# Substitutions in a minibinder against a DUF4494 domain-containing protein

The target was a DUF4494 domain-containing protein.

Target sequence: MKEWFSGIVRGKTTDSRGKDKKVRHLFIVDATGFTEAENVLVADKFPVYKEPKVISLKREAIEAVYDECDTESAVWWKVVIGLEWLDVKGRTKVSKCTYMVSSETAGDVKDVINKCMQGSVRDWKILKIEATQVREIIVHKEKHNDELR

Starting binder sequence: SRRAEREARRLYAEILLAAPTEEELRRLLRENGVSPEASAELIEYWRWLRGRIARKERGLPPDQ

This is the structural model for those sequences.
């Protein structure tokens, strides 16, 4: 079973003058555990970095990832959704779910969320839309499925 | 496109993680049509990556 992990990769990039400099970049990856997440991050960053090192790695409670936009201006947005429900005493409770959406603007993010939430039986509202520094979300498929999506 | 570039890197990562020997790595690179220039860089990276994985499996710092 795959879970979502966020990781910071530190490495060296070579600028146009041939000088190396250290950079730190944030990524998200699906993986079965911390070991796989780290290995995938390091392998996937060829040839982006010399000597990549994963300096931070954590589980992320992400409900879904919507890779909707691949333009140069696209950014990964973190979206927090509040889902309303009533407890046994009739009190209103809110559960939070986090989504990641690629998009150029916050307005486009709202459109994606509205579309994805159309079938929701629970009242919901967007609590937060936040641009992130996530450079890439890496999804690796299992090799022996014939589902090519 | 950016999506196509991400898919190519994903393929490279799958090859790097799947190959148990340099001989198998070279075969996978050839079968996937990887250019000679890219293959040379991938092989050097693979050697570094395998050392890192081995150190992790032994409980040592992987980036040493």
């Amino acid at each position: 079973m795959k879970e979502w992990f966020s990781g910071i990769v530190r490495g060296k990039t070579t600028d146009s003058r041939g000088k190396d400099k250290k950079v730190r970049h944030l990524f998200i990856v699906d993986a079965t555990g911390f070991t796989e997440a780290e290995n995938v991050l390091v392998a996937d960053k060829f040839p982006v970095y010399k000597e990549p090192k994963v300096i931070s790695l954590k589980r992320e409670a992400i409900e879904a990832v919507y890779d909707e936009c691949d333009t140069e201006s696209a950014v990964w947005w973190k979206v927090v959704i509040g889902l309303e429900w009533l407890d046994v005493k009739g009190r209103t409770k809110v559960s939070k779910c986090t989504y990641m959406v690629s998009s150029e603007t916050a307005g486009d993010v709202k459109d994606v969320i509205n579309k994805c939430m159309q079938g929701s039986v629970r009242d919901w509202k967007i609590l937060k839309i936040e641009a992130t520094q996530v450079r890439e979300i890496i999804v690796h498929k299992e090799k022996h499925n014939d589902e090519l999506r | 496109s950016r999506r196509a570039e991400r898919e190519a890197r994903r393929l490279y990562a799958e090859i790097l993680l799947a190959a148990p020997t340099e001989e198998e790595l070279r075969r996978l690179l050839r079968e996937n049509g990887v250019s000679p220039e890219a293959s040379a860089e991938l092989i050097e990276y693979w050697r570094w990556l395998r050392g890192r994985i081995a150190r992790k499996e032994r409980g040592l710092p992987p980036d040493q």

All structures and binding outcomes described here were predicted by computation, and none was measured in an experiment.

## Variant 1: R3Q+L17F

Both substitutions lay in binder helix 1. R3 had formed salt bridges with target D67 and D70, while L17 had rested against target N39, V40 and A43. When placed in the starting design, R3Q+L17F shifted predicted binding unfavorably.

The variant could not be positioned reliably on the target. Lost charge at position 3 or added bulk at position 17 could have been responsible. The starting design remained the incumbent, meaning the best design so far and the base for the next variant.

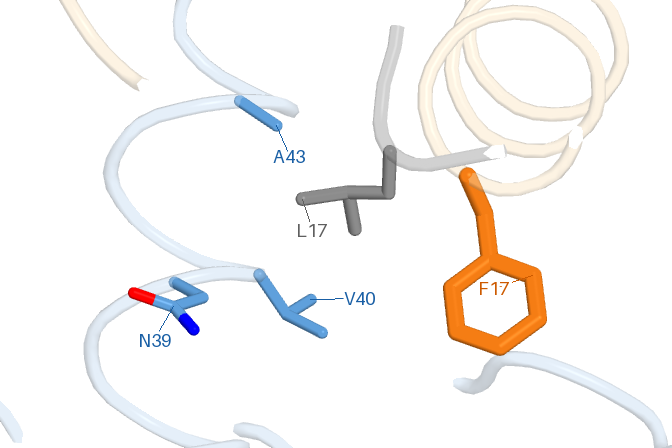
L17F near target N39, V40 and A43, with the variant laid onto the earlier pose; the old side chain is gray, the new one orange and target residues blue. These views use one predicted model apiece and draw its polar contacts as dashes; some don't hold up in repeat predictions, and the text doesn't count them.

## Variant 2: R10W+L17M

In binder helix 1, R10 had lain against target H140, and L17 against target N39, V40 and A43. R10W+L17M was predicted to be unfavorable for binding and was dropped.

No dependable bound structure emerged. Tryptophan removed a positive charge near an acidic part of the target, and methionine replaced a branched side chain with a more flexible one. Either might have mattered.

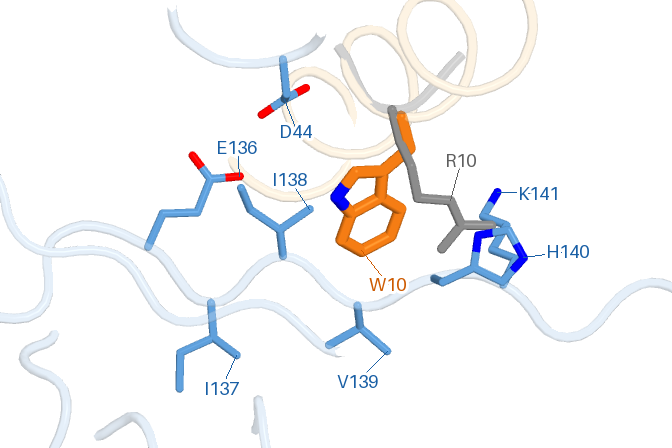
R10W with target D44 and the stretch from E136 to K141.

## Variant 3: R52W

R52, in binder helix 3, had made a salt bridge with target E38 and touched target V42. In the prediction, R52W likely made the design a tighter binder than the incumbent, and it was carried forward.

W52 lay across target E38, N39 and V42. The broad indole ring probably covered this helical surface well enough to outweigh the lost charge pair. Elsewhere, binder R2 gained a hydrogen bond to the backbone of target D70, while binder W48 and D63 lost contact with target P52 and K53, respectively.

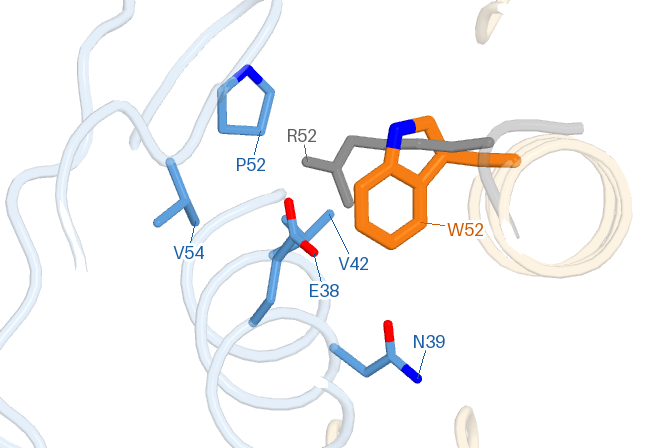
R52W with target E38, N39, V42, P52 and V54.

## Variant 4: R6Y

R6, in binder helix 1, had formed a salt bridge with target D67 and leaned on target E136. According to the structural model, R6Y decreased binding to the target, so R6 stayed.

Y6 contacted target E136 and I138 and hydrogen-bonded to the backbone of V139, while binder R3 lost its backbone hydrogen bond to target D70. The new contacts apparently did not compensate for removing a positive charge from these acidic surroundings.

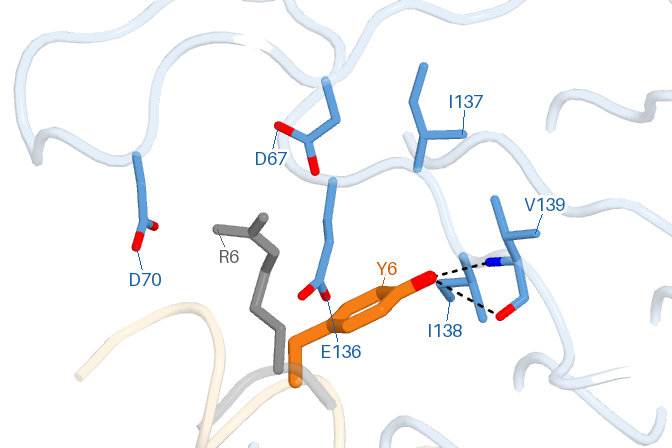
R6Y with target D67, D70 and E136 to V139.

## Variant 5: R10E+Y45V

In the incumbent, R10 of helix 1 had touched target I138. Y45 of helix 3 had sat against target A43 and F46 and hydrogen-bonded to the backbone of V42. Relative to the incumbent, R10E+Y45V seemed in the model to strongly disfavor complex formation, and it was discarded.

The binding arrangement was too uncertain to interpret. Glutamate may have been repelled by target D44 and E136, and valine was probably too short to replace an aromatic ring, but the two effects could not be separated.

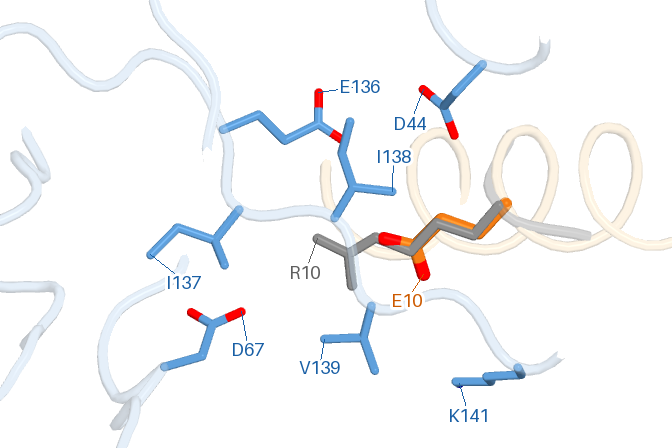
R10E with target residues including D44, D67, E136 and I138.

## Variant 6: L49Q

L49, in binder helix 3, had made a nonpolar contact with target A43. Placed in the incumbent, L49Q caused a large unfavorable shift in predicted binding, and leucine was retained.

The model found no convincing placement for this variant. A polar amide was plausibly costly beside target V42 and A43, whose side chains offered no hydrogen-bond partners. Leucine may also have supported the binder's own fold.

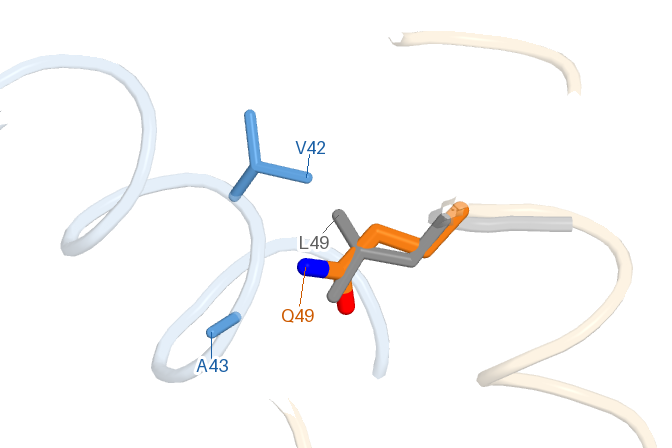
L49Q beside target V42 and A43.

## Variant 7: E31R+Y45F

E31, in binder helix 2, had made no lasting target contact. Binder Y45 had met target A43 and F46, with a hydrogen bond to the backbone of V42. E31R+Y45F was computed to be highly favorable for binding, and both substitutions joined R52W in the incumbent.

F45 nestled against target A43, F46 and P47, while R31 only grazed target D146 and R149. Binder E14 gained contact with target K143, and binder R9 lost its salt bridge to target D44. Removing the hydroxyl may have let the ring settle into the nonpolar patch, and reversing the charge at position 31 may have suited target D146. This variant alone could not apportion the credit.

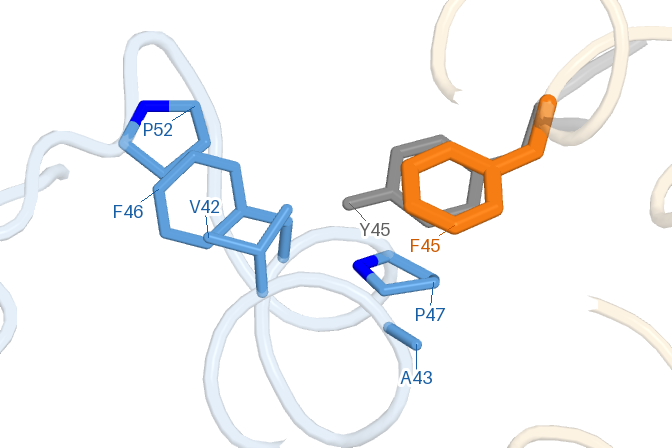
Y45F with target V42, A43, F46, P47 and P52.

## Variant 8: R2P+F45Y

R2, at the start of binder helix 1, had contacted target D70 and formed a salt bridge with E72. Binder F45 had covered target A43, F46 and P47. R2P+F45Y likely made the modelled design a much looser binder than the incumbent, and it was rejected.

P2 scarcely reached target D70. Y45 recovered its hydrogen bond to the backbone of target V42 but no longer met F46. This was consistent with a preference for phenylalanine, although proline also removed a salt bridge and might have altered the start of the helix.

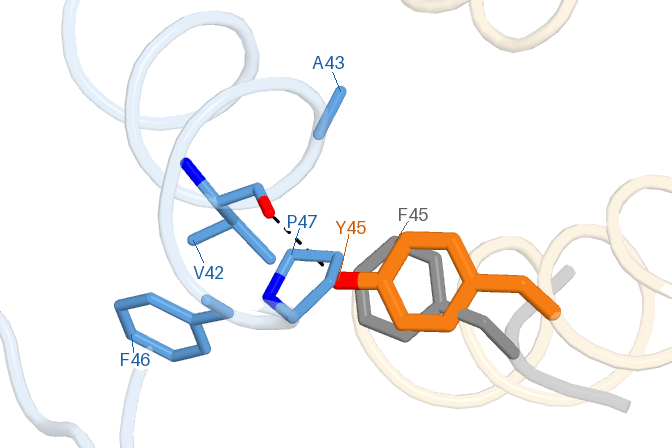
F45Y with target V42, A43, F46 and P47.

## Variant 9: R31D+N32M

These neighbors in binder helix 2 had only brushed the target's C-terminal end, R31 at D146 and R149, and N32 at L148. According to the structural model, R31D+N32M decreased binding, and the incumbent stood.

Neither new residue held a stable contact with the target. Aspartate may have been unwelcome near target D146 and E147, though a contribution from methionine could not be excluded.

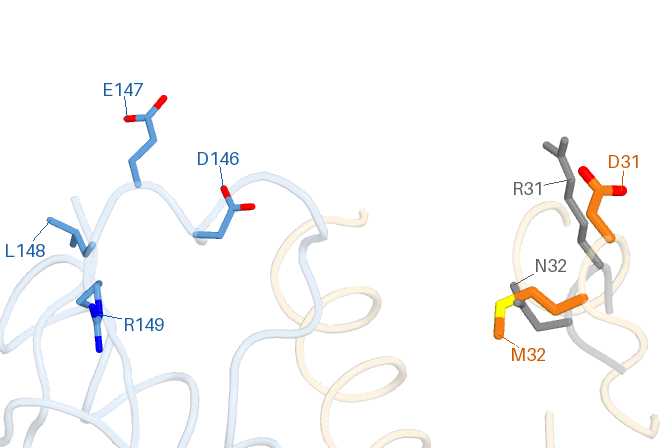
R31D+N32M with target D146, E147, L148 and R149.

## Variant 10: R2L+L11V

In binder helix 1, R2 had touched target D70 and paired with E72, while L11 had made glancing contact with target L148. Relative to the incumbent, R2L+L11V seemed to leave predicted complex formation about the same. It was not adopted.

Neither L2 nor V11 engaged the target consistently. Binder R6 lost its salt bridge to target D67, and binder L49 gained contact with target A43. The charge pair at position 2 thus appeared dispensable, perhaps because surrounding water competed for it.

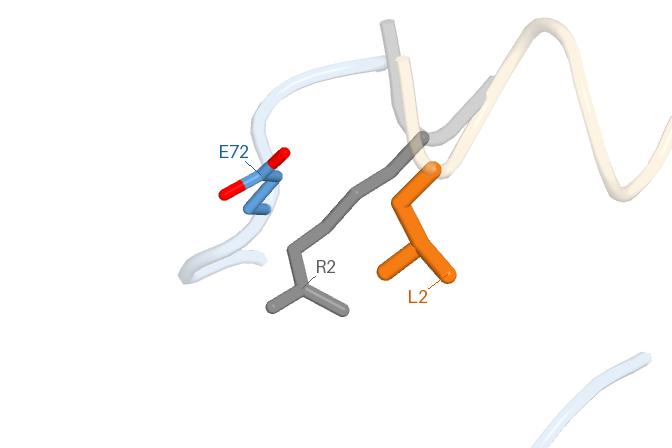
R2L near target E72, with the old binder laid onto the new pose.

## Variant 11: R31N+L49P

R31, in binder helix 2, had lightly touched target D146 and R149, and L49, in helix 3, had just reached target V42 and A43. When introduced into the incumbent, R31N+L49P shifted predicted binding very unfavorably, and neither substitution was kept.

No trustworthy complex was obtained. Proline lacks a backbone amide hydrogen and could have disrupted helix 3, which carried F45 and W52. That reading agreed with the earlier sensitivity of position 49, but R31N might have added to the loss.

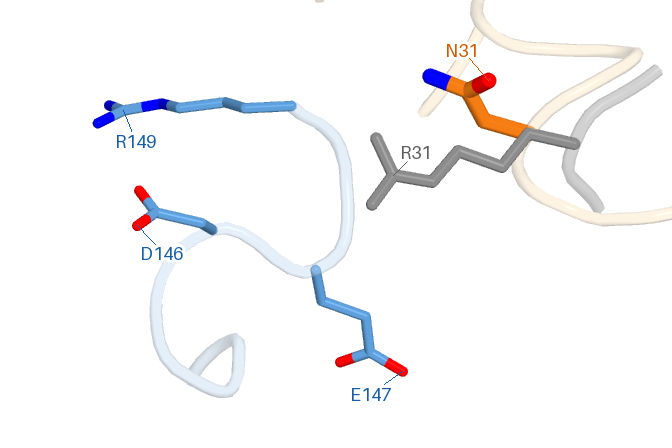
R31N near target D146, E147 and R149, with the variant laid onto the earlier pose.

## Variant 12: L16F

L16, in binder helix 1, had been in marginal contact with target A43. L16F was predicted to be unfavorable for binding and was set aside.

F16 touched target A43 just as faintly, and binder L49 gained contact with that same residue. The contacts did not explain the decline.

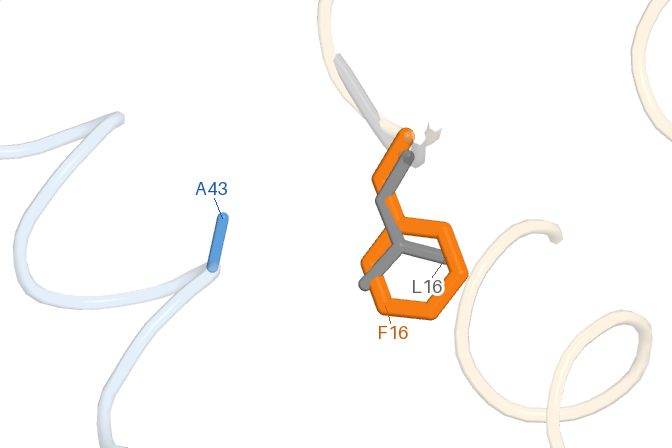
L16F beside target A43.

## Variant 13: L17Y

L17, in binder helix 1, had fitted against target N39, V40 and A43. By the prediction, L17Y likely made the design a far looser binder than the incumbent, which kept its leucine.

Y17 still met target N39 and V40 but lost A43, and binder E14 moved from target K143 to H144. The site probably suited a compact aliphatic side chain better than a long aromatic one. The earlier variants containing L17F and L17M pointed the same way, although each carried a second substitution.

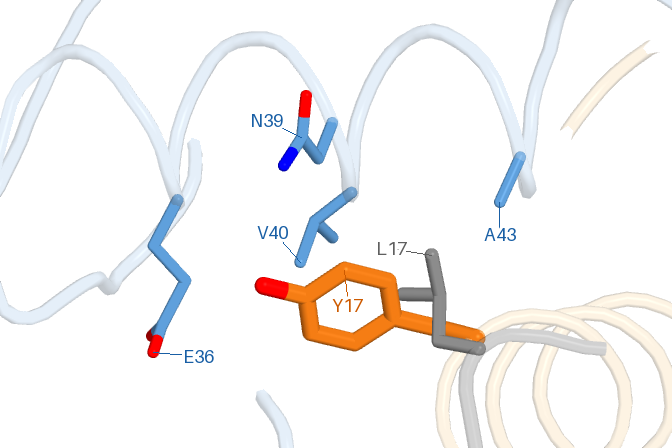
L17Y with target E36, N39, V40 and A43.

## Variant 14: R3F

R3, in binder helix 1, had formed salt bridges to target D67 and D70. According to the structural model, R3F greatly decreased binding, and it was not carried forward.

F3 lay against target D67, C69 and D70, and its backbone hydrogen-bonded to D70. Binder R2 picked up a salt bridge to target D67, yet the variant still fared poorly. This acidic patch appeared to need a positive charge at position 3, a reading that also fitted the variant containing R3Q.

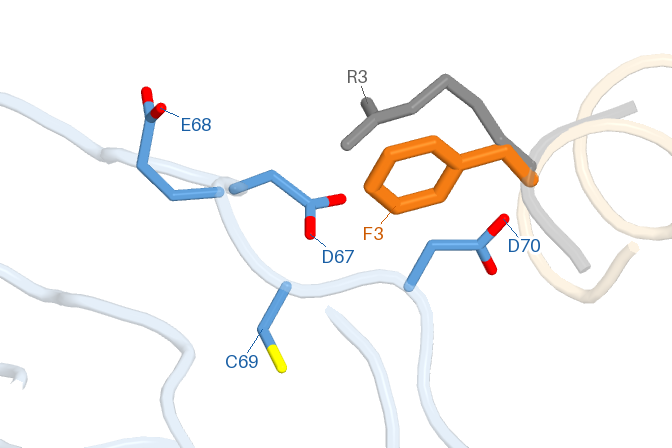
R3F with target D67, E68, C69 and D70.

## Variant 15: E14M

E14, in binder helix 1, had rested against target H140 and K143. Relative to the incumbent, E14M seemed to leave computed complex formation essentially unaffected, so glutamate remained.

M14 kept the contact with target H140 and lost the one with K143. The K143 contact had also disappeared in several poorer variants, but this result suggested that its loss was not their main problem.

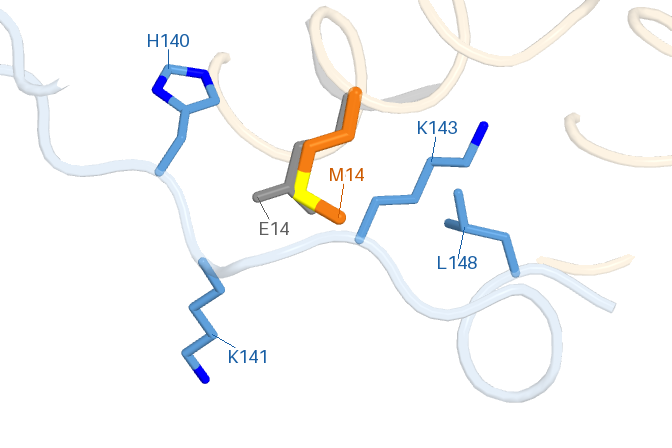
E14M with target H140, K141, K143 and L148.

## Variant 16: R2K+W52T

R2, in binder helix 1, had engaged target D70 and E72, and W52, in helix 3, had spanned target E38, N39 and V42. In the incumbent, R2K+W52T produced a sharply unfavorable shift in predicted binding, and the pair was discarded.

The model could not settle on a bound arrangement. Lysine preserved the charge at a position that had already tolerated leucine, so suspicion fell mainly on threonine, which was much smaller than the ring it replaced. W52T was not tested alone, however.

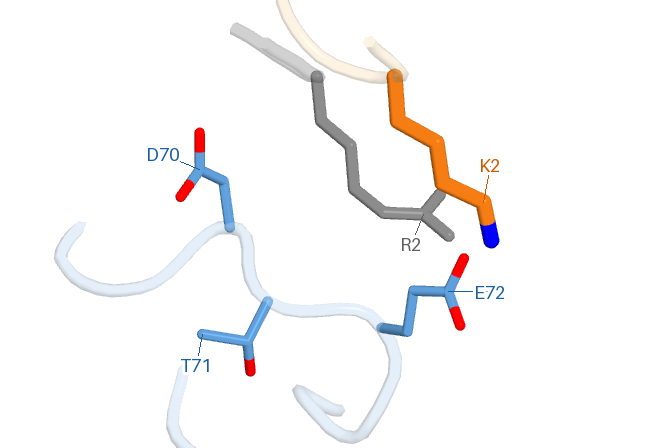
R2K with target D70, T71 and E72.

## Variant 17: F45N

F45, in binder helix 3, had occupied the patch formed by target A43, F46 and P47. F45N was predicted to be highly unfavorable for binding, and phenylalanine stayed.

N45 retained only a faint contact with target P47, and binder R3 lost its salt bridge to target D70. As a single substitution, this variant isolated the importance of position 45. A small polar amide presumably could not cover the nonpolar surface as the ring had.

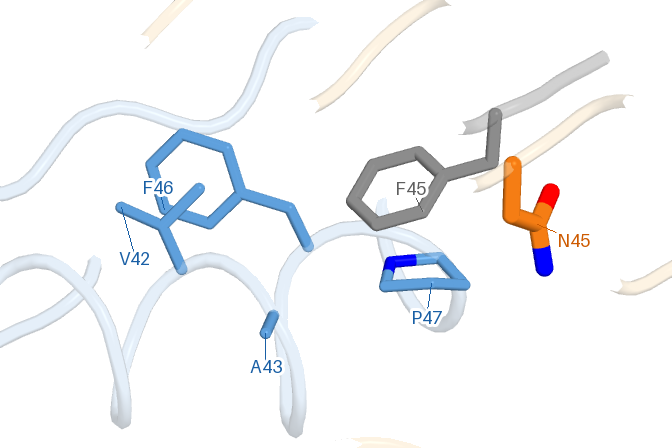
F45N with target V42, A43, F46 and P47.

## Variant 18: R9Q+G33D

R9, in binder helix 1, had formed a salt bridge with target E136 but had also sat near the positive charge of target K45. G33, in a binder loop, had made no persistent target contact. R9Q+G33D likely made the modelled design a tighter binder than the incumbent, and both substitutions were adopted.

Q9 hydrogen-bonded to target K45, while D33 found no regular partner on the target. Binder R10 gained a salt bridge to target D44, binder F45 added contact with target V42, and binder R6 lost its salt bridge to target D67. Exchanging repulsion for a hydrogen bond was a plausible explanation, although D33 might have helped through the loop's shape.

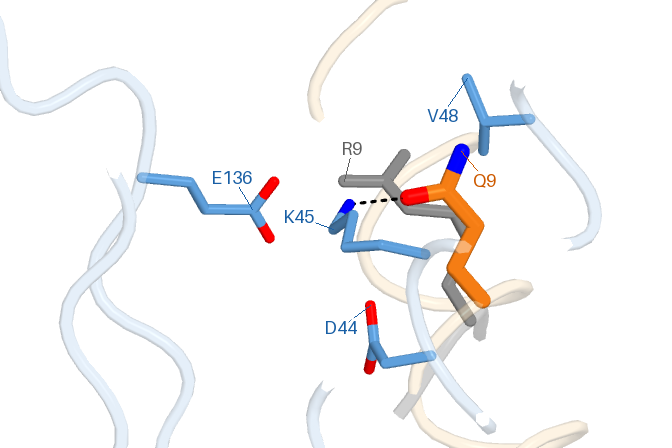
R9Q with target D44, K45, V48 and E136.

## The final design: R9Q+E31R+G33D+Y45F+R52W

Variant 18 was the best design overall. It was predicted to bind far better than the starting design, and its interface was modelled with confidence.

Final binder sequence: SRRAEREAQRLYAEILLAAPTEEELRRLLRRNDVSPEASAELIEFWRWLRGWIARKERGLPPDQ

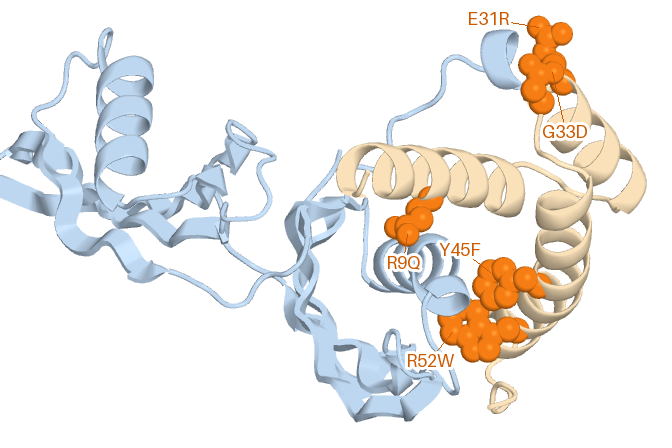
The whole final complex, with the target pale blue, the binder pale orange and the side chains that differ from the start as orange spheres.

## What this target wanted from a binder

The predictions favored nonpolar side chains of suitable size along the target's helical surface from E38 to P47. On the binder, these were phenylalanine at position 45, against target V42, A43, F46 and P47; tryptophan at 52, over target E38, N39 and V42; and leucine at 17, against target N39, V40 and A43. Leucine was also preferred at binder positions 16 and 49 despite sparse contacts. Binder A13, W48, I53 and K56 met the same surface but were never varied.

Toward the target's acidic residues, the predictions favored arginine at binder positions 3 and 6, and probably at 10. In the final design, R3 paired with target D70, R6 with target E136, and R10 with target D44 and E136. A neutral hydrogen-bonding residue at binder position 9, beside target K45, and arginine at 31, near the target's C-terminal end, were supported only by paired substitutions. Binder positions 2, 11 and 14 tolerated some change.

The predictions argued against aromatic rings at binder positions 3, 6, 16 and 17, a small side chain at 45 and a polar one at 49. Less directly, they also argued against a small side chain at 52, negative charge at 10 or 31, and proline in the contacting helices.